Student: Which surface does this 86-residue minibinder cover? Its target is [ribosomal protein bS18]-alanine N-acetyltransferase from Chromatiaceae.

The target sequence is: MQRPRTEPALPLALGLRAMTERDVETVCAADRAAYEHPWTEGIFRDCLRVGYSCWVGELEGKIVAHAAMAVAVGECHILNLCIHPDWQGRGLGRRLLRHLMTFARTRRADSAFLEVRASNSRARALYASEGFCEIGQRPGYYPATKGREDAVVLARAL

The starting binder is: VDMEKVVEILKKAFKEKDEKKIMEALNIIAENADELTYEEKRRFASEIKDAWKKYFSGTKNEKIKFAYFFVQYLLHRPFYNSKSQQ

Predicted complex (target, then binder):
């Protein structure tokens, strides 16, 4: 007797949809909760205005996740991938990442790029498990409490 | 540095499979990428990718592959610092 060929059940019915202007205040609040150096509302609005691929993830009618990705033919760049701290550690980051990669393929990207803090072991492990490889570093790319922190540059074929 | 000329040298080196010239050109492009305008970055990224796909994408030289992808990354960088929090 064969199991269904669908993927395992999604984590808690996460609903993914395009971000709109009305979401920006809530998204920015989640970003502030997750990052020491969050994006401003203006940055999120700029991403929408220039046509970046921006997403929110909802559980039980609440925005719990968001992402921003620049997509063009040939490549994409994941700029922001965030799960609200209260919902982290439940596989939602992997679900959102896979959604972004699927969408980028429909837009004919064949490579994905991103930067991640060298110290962000959890995100780096997620990206490695999803086929991202380190291709370089950017010294002092990120602000930090004492000076600056390097970025690791990751890439994957799509 | 004449970046137009360096890119043309790279494209020719891909076609000729001249690995020494490929690495030299990729390194020069990476070292000077921050000095390029947005339009130059997008145009050169496209030209380099087209030549790579046409002539050299099957290479087994891992050093060249990583250098090529790092150049593509540098030429496609968005304006905002990225974030990741799973």
């Amino acid at each position: 007797m064969q199991r269904p060929r669908t993927e395992p059940a999604l984590p808690l019915a996460l609903g993914l949809r395009a971000m709109t202007e009305r979401d920006v205040e809530t998204v920015c609040a989640a970003d502030r909760a997750a990052y020491e150096h969050p994006w401003t509302e203006g940055i999120f609005r700029d991403c929408l205005r220039v046509g970046y691929s921006c997403w929110v993830g909802e559980l039980e009618g609440k925005i719990v996740a968001h992402a921003a990705m620049a997509v063009a033919v040939g490549e994409c760049h994941i700029l922001n991938l965030c799960i609200h701290p209260d919902w982290q550690g439940r596989g939602l980051g992997r679900r959102l990442l896979r959604h972004l990669m699927t969408f980028a393929r429909t837009r004919r990207a064949d490579s994905a790029f991103l930067e991640v803090r060298a110290s962000n072991s959890r995100a780096r492990a997620l990206y490695a498990s999803e086929g991202f490889c380190e291709i370089g570093q950017r010294p002092g790319y990120y602000p930090a409490t004492k000076g600056r922190e390097d970025a690791v540059v990751l890439a994957r074929a799509l | 540095v004449d970046m137009e000329k360096v890119v043309e040298i790279l494209k020719k080196a891909f076609k000729e499979k001249d690995e020494k010239k490929i690495m030299e050109a990729l390194n020069i492009i990476a070292e000077n990428a921050d000095e390029l305008t947005y339009e130059e970055k997008r145009r050169f990224a496209s030209e380099i990718k087209d030549a790579w796909k046409k002539y050299f994408s099957g290479t087994k030289n891992e050093k060249i592959k990583f250098a090529y992808f790092f150049v593509q990354y540098l030429l496609h960088r968005p304006f905002y610092n990225s974030k990741s929090q799973q």

Tutor: It covers several strands and nearby loops, where the target's hydrophobic Phe113, Ile135 and Val153 lie among its acidic Glu75, Asp110 and Glu115. All structures and outcomes here are computed predictions, so real binding may differ. I mark target residues as such; the rest are the binder's.

Student: Is glutamate in place of Phe66 expected to raise or lower affinity?

Tutor: Neither. Both side chains only graze target Ile135 from helix 4, so there seems little to lose.

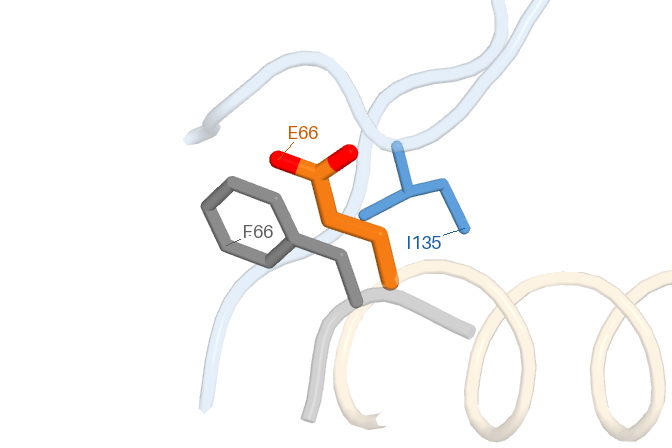
Glutamate in place of Phe66 near target Ile135, with the old side chain gray, the new one orange and target residues blue. The close-ups each come from a single predicted structure, whose polar contacts are dashed; the text counts only contacts that most of the models share.

Student: What does phenylalanine in place of Tyr73 do to binding?

Tutor: It greatly impairs predicted binding. On helix 4, Tyr73 rests against target His77, Phe113 and Val153 and hydrogen-bonds to target Glu115. Phenylalanine lacks only the hydroxyl, yet this candidate cannot be placed reliably, suggesting that the bond is an anchor.

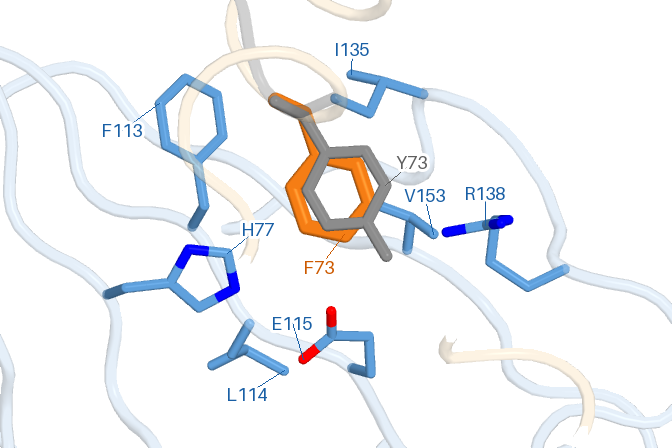
Phenylalanine in place of Tyr73, among target His77, Phe113, Glu115 and Val153.

Student: Will the target be bound less tightly with arginine in place of Lys83?

Tutor: No, about equally tightly, by prediction. This helix 5 lysine only brushes target Trp39 and Leu79, and arginine finds no lasting partner.

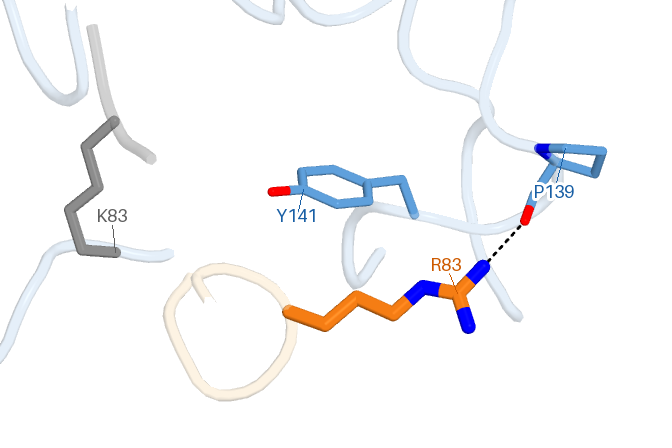
Arginine in place of Lys83, with target Pro139 and Tyr141.

Student: Any benefit from phenylalanine in place of Tyr73 together with isoleucine in place of Gln86?

Tutor: None; the pair is a large predicted liability, with no dependable pose. The terminal Gln86 has no stable contact to lose, and the Tyr73 substitution alone already does great harm.

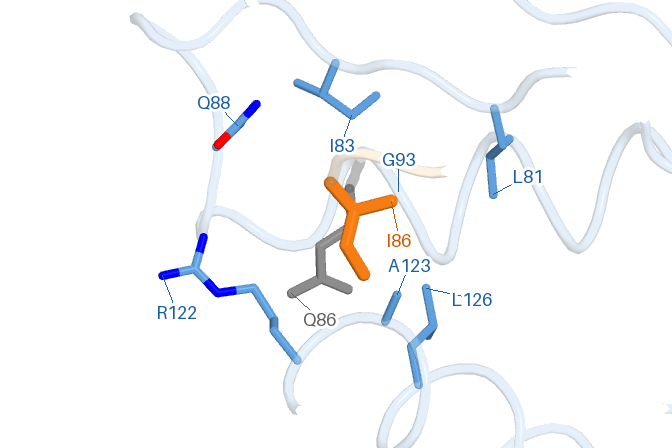
Isoleucine in place of Gln86, with target Leu81, Ile83 and Leu126.

Student: How does a candidate with leucine in place of Arg42 and asparagine in place of Gln85 fare?

Tutor: It is predicted to fare worse. Leucine cannot keep the salt bridge from helix 3 to target Glu75, while Gln85, in the tail, has no regular partner. The bridge is the likelier cause, but the pose is uncertain and neither substitution is isolated.

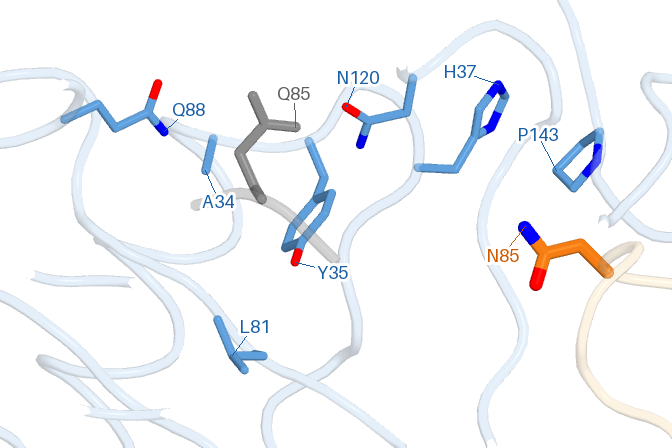
Asparagine in place of Gln85, with target Tyr35, His37 and Pro143.

Student: Is lysine in place of Gln86 tolerated without loss of affinity?

Tutor: No, predicted affinity falls, and the binder's placement becomes doubtful. The glutamine holds nothing steadily, so contacts don't explain this.

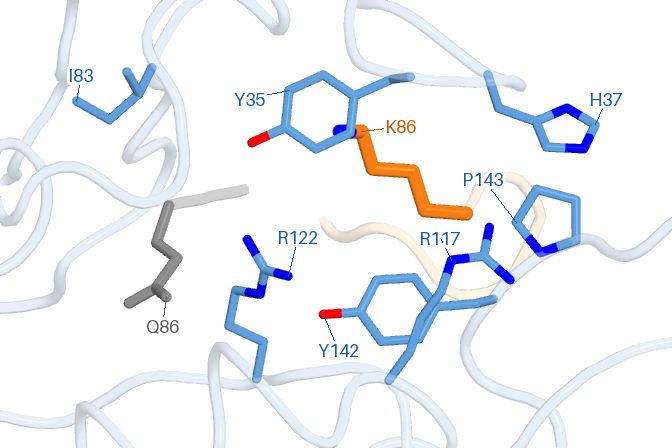
Lysine in place of Gln86, with target Tyr35, Arg117 and Arg122.

Student: Should valine in place of Arg77 enhance or reduce affinity?

Tutor: It is expected to do neither. In the loop after helix 4, valine removes a positive charge near target Arg138 and skims target His77. However, hydrogen bonds from His76 to target Glu75 and from Tyr80 to target Asp46 disappear, perhaps cancelling the relief.

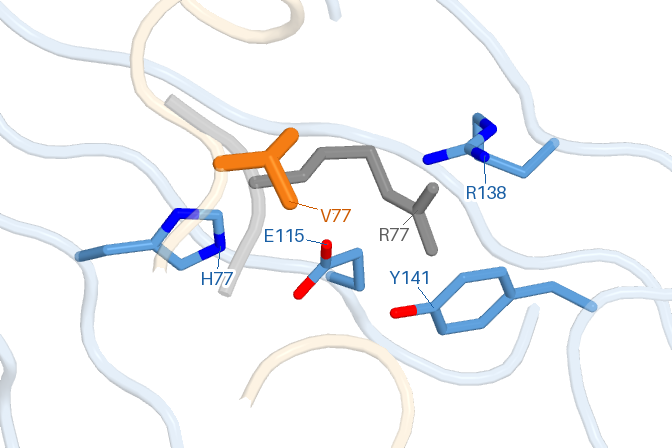
Valine in place of Arg77, with target His77, Glu115 and Arg138.

Student: Explain what methionine in place of Asn81 does.

Tutor: It leaves modelled binding about unchanged. Asparagine, on helix 5, hardly reaches target Tyr141, whereas methionine lies against target Trp39 and Leu79. The binder shifts and Arg77 gains a salt bridge to target Glu115, yet the added contacts bring no clear advantage.

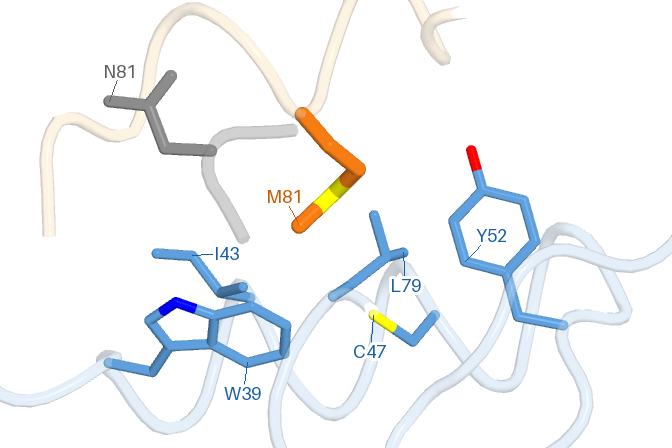
Methionine in place of Asn81, with target Trp39, Ile43 and Leu79.

Student: Will the target be held less tightly with leucine in place of Phe69?

Tutor: No, far more tightly, according to the prediction. Both residues meet target Ile135 from helix 4, but now Ser84 touches target Leu79 and hydrogen-bonds to target Glu115, and the Lys83 backbone bonds to target Trp39. The smaller side chain may let the binder settle better. This becomes the best design so far.

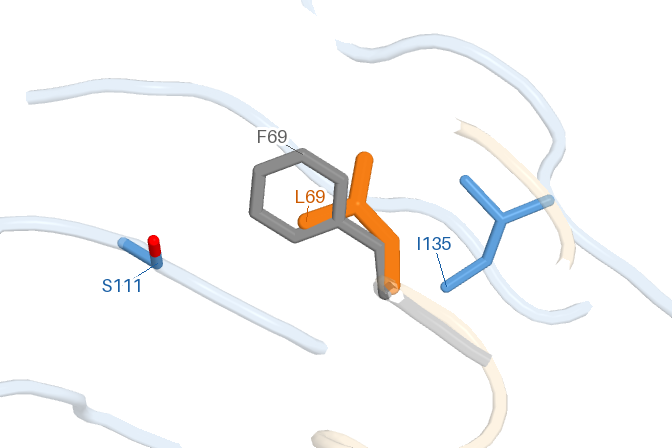
Leucine in place of Phe69, with target Ser111 and Ile135.

Student: Any binding benefit from threonine in place of His76?

Tutor: Yes, a large predicted benefit, and it is carried forward. At the end of helix 4, threonine keeps the contact with target Glu75 and the backbone hydrogen bond to target His77, and its short side chain adds a bond to that histidine, plausibly fixing the helix in place. The Arg77 and Gln86 backbones gain bonds to target His77 and Arg117 respectively, though Ser82, Lys83 and Ser84 lose contacts.

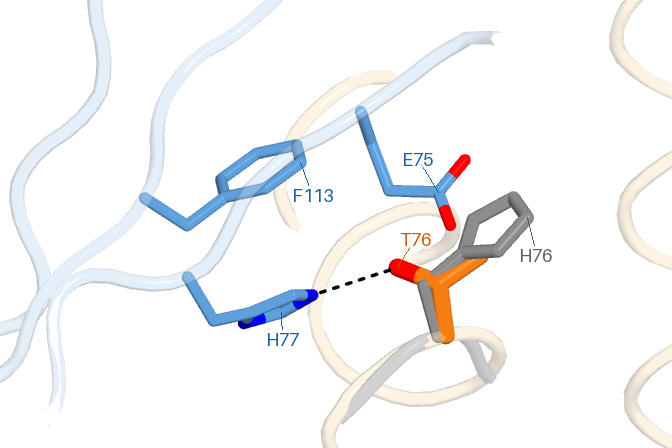
Threonine in place of His76, with target Glu75, His77 and Phe113.

Student: How does histidine in place of Ser84, with asparagine in place of Gln85, compare with the best design so far?

Tutor: It fares about equally in the predictions. Position 84 goes from glancing contacts to resting on target Trp39 and Ile43, while position 85 gives up that isoleucine. The tail appears to trade one contact for another.

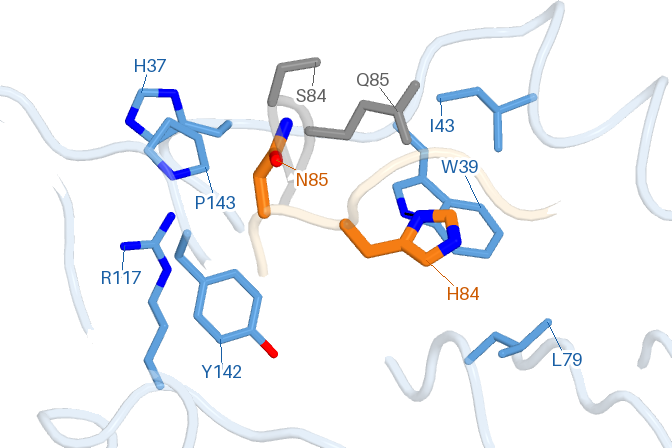
Histidine in place of Ser84 and asparagine in place of Gln85, with target His37, Trp39 and Ile43.

Student: Is arginine in place of Thr76 tolerated?

Tutor: No, computed affinity is lost. Arginine gains a salt bridge to target Glu75 but forfeits the side-chain bond to target His77, and Lys53 loses its bridge to target Asp110. Fit seems to matter more here than opposite charge.

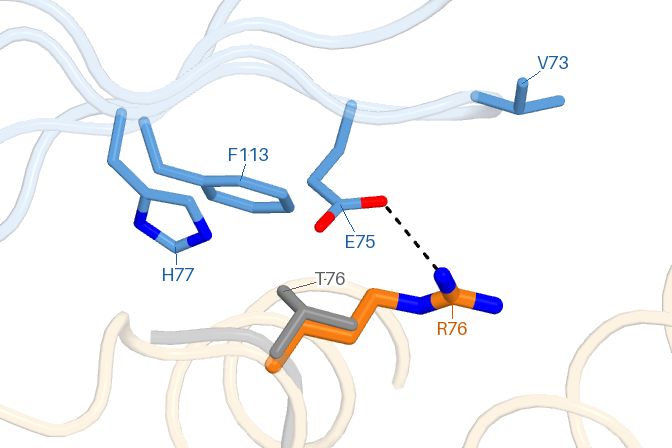
Arginine in place of Thr76, with target Val73, Glu75 and His77.

Student: Are arginine in place of Lys49 and lysine in place of Thr76 together expected to enhance or reduce affinity?

Tutor: To reduce it sharply. From helix 3, Lys49 bonds to the backbone of target Gly74 and pairs with target Asp110; arginine keeps neither contact despite its matching charge. Lys76 pairs with target Glu75 but loses the bonds to target His77. Either substitution could contribute.

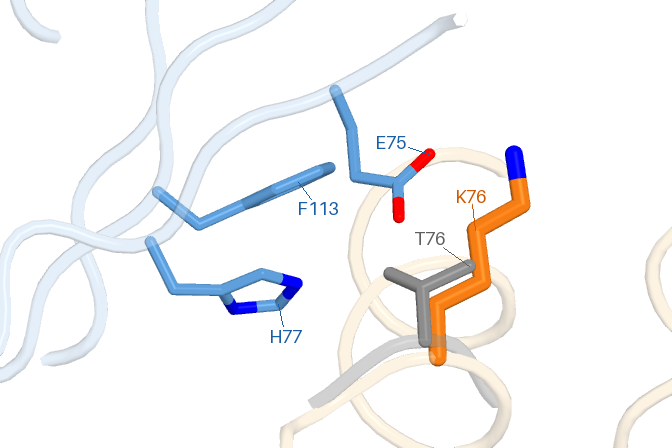
Lysine in place of Thr76, with target Glu75, His77 and Phe113.

Student: What do lysine in place of Phe66 and isoleucine in place of Tyr80 do?

Tutor: They enhance predicted binding, and both join the best design so far. On helix 5, position 80 moves from target Ile43 to target Asp46, Cys47 and Tyr52. Position 66 largely releases target Cys133 and Ile135, while helix 3 gains contacts with target Val73. Isoleucine may fit its patch better, but the credit belongs to the pair.

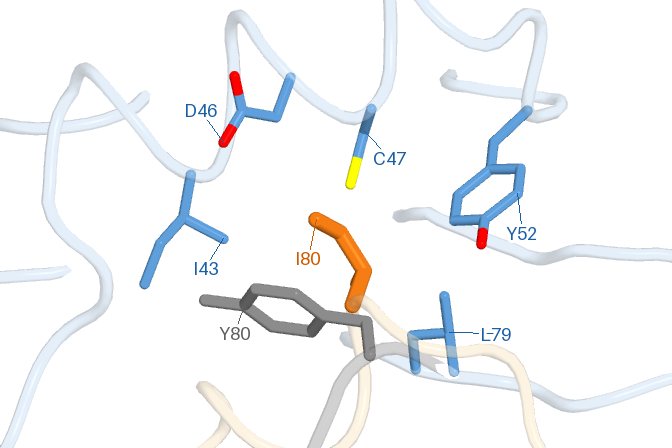
Isoleucine in place of Tyr80, with target Ile43, Asp46, Cys47 and Tyr52.

Student: On this background, is binding looser with leucine in place of Arg42 and asparagine in place of Gln85?

Tutor: No, it is modelled as about equally tight. Arg42 now leans on target Val73 without a salt bridge, a job leucine can also do, which may explain why this pair no longer hurts. Asn85 exchanges faint contacts for target Pro38 and Trp39, while Ile80 loses target Cys47.

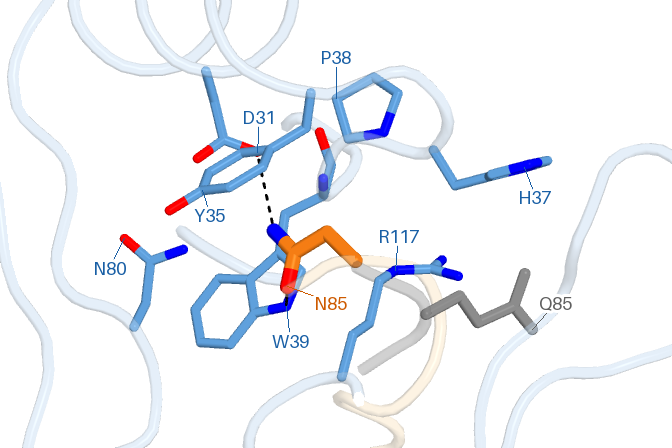
Asparagine in place of Gln85, with target His37, Pro38 and Trp39.

Student: Any gain from tyrosine in place of Phe70 with glutamine in place of Asn81?

Tutor: No predicted benefit, and no harm. Either ring on helix 4 covers target Ile135, Gly136 and Val153. Tyrosine adds a hydrogen bond to the backbone of target Gln137, and glutamine sits more fully against target Tyr141. Polar groups give up water to make contacts, which may offset the gain.

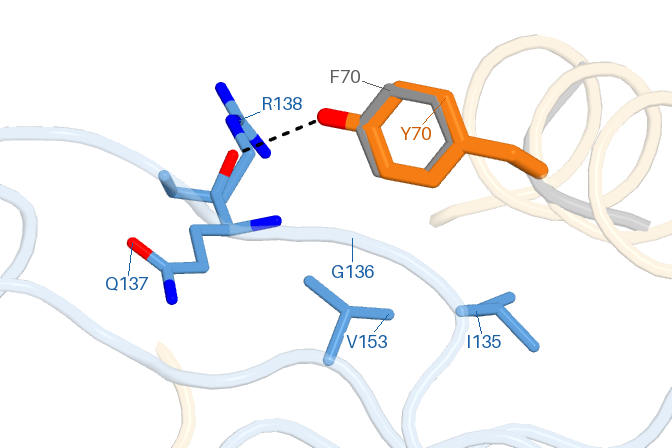
Tyrosine in place of Phe70, with target Ile135, Gln137 and Val153.

Student: How does the candidate with leucine in place of Gln72 and arginine in place of Asn81 fare?

Tutor: About equally, as computed. On helix 4, leucine stays against target Phe113 and replaces a hydrogen bond to target Glu75 with simple packing. Position 81 remains peripheral, now brushing target Trp39 and Ile43.

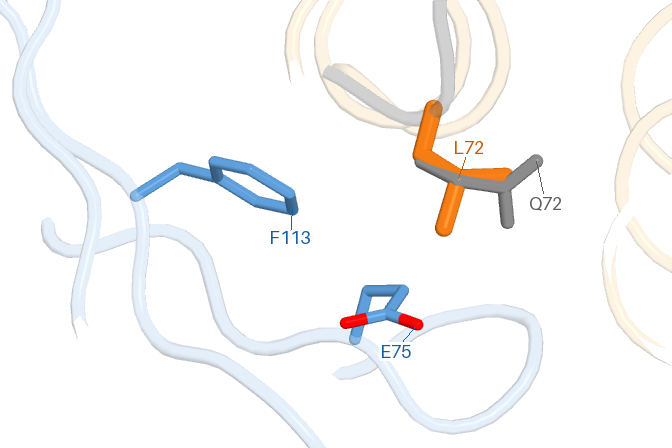
Leucine in place of Gln72, with target Glu75 and Phe113.

Student: Which design is best overall?

Tutor: The one carrying Lys66, Leu69, Thr76 and Ile80. Its interface is confidently modelled, and it is predicted to bind far better than the start.

Its sequence is: VDMEKVVEILKKAFKEKDEKKIMEALNIIAENADELTYEEKRRFASEIKDAWKKYFSGTKNEKIKKAYLFVQYLLTRPFINSKSQQ

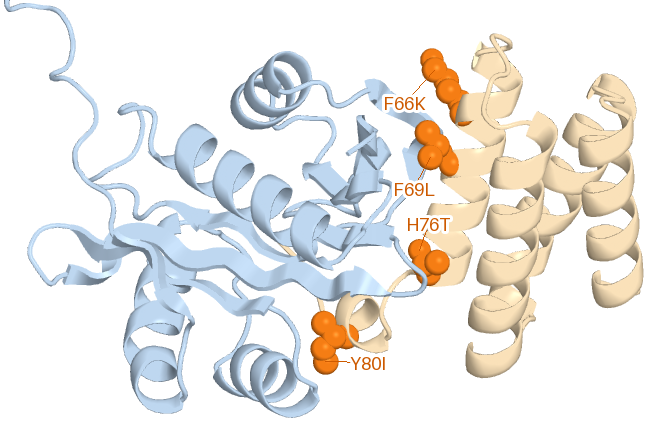
The final complex, with the target pale blue, the binder pale orange and the side chains of Lys66, Leu69, Thr76 and Ile80 as orange spheres.

Student: So what does this target want from a binder?

Tutor: The predictions favor a helix 4 that combines hydrophobic packing with well-placed hydroxyls: leucine at 69 against target Phe113 and Ile135, an aromatic ring at 70, tyrosine at 73 bonding to target Glu115, and threonine at 76 bonding to target His77. Around it, Lys49 and Lys53 pair with target Asp110, Pro78 nestles against target His77 and Leu79, and Ile80, favored together with Lys66, covers target Cys47 and Tyr52.

They disfavor removing the Tyr73 hydroxyl, bulky phenylalanine at 69, long positive side chains at 76, lysine at 86 on the starting design, and possibly arginine at 49. Positions 77, 81, 83 and 84 tolerate the substitutions tried, but extra contacts alone do not ensure better predicted binding.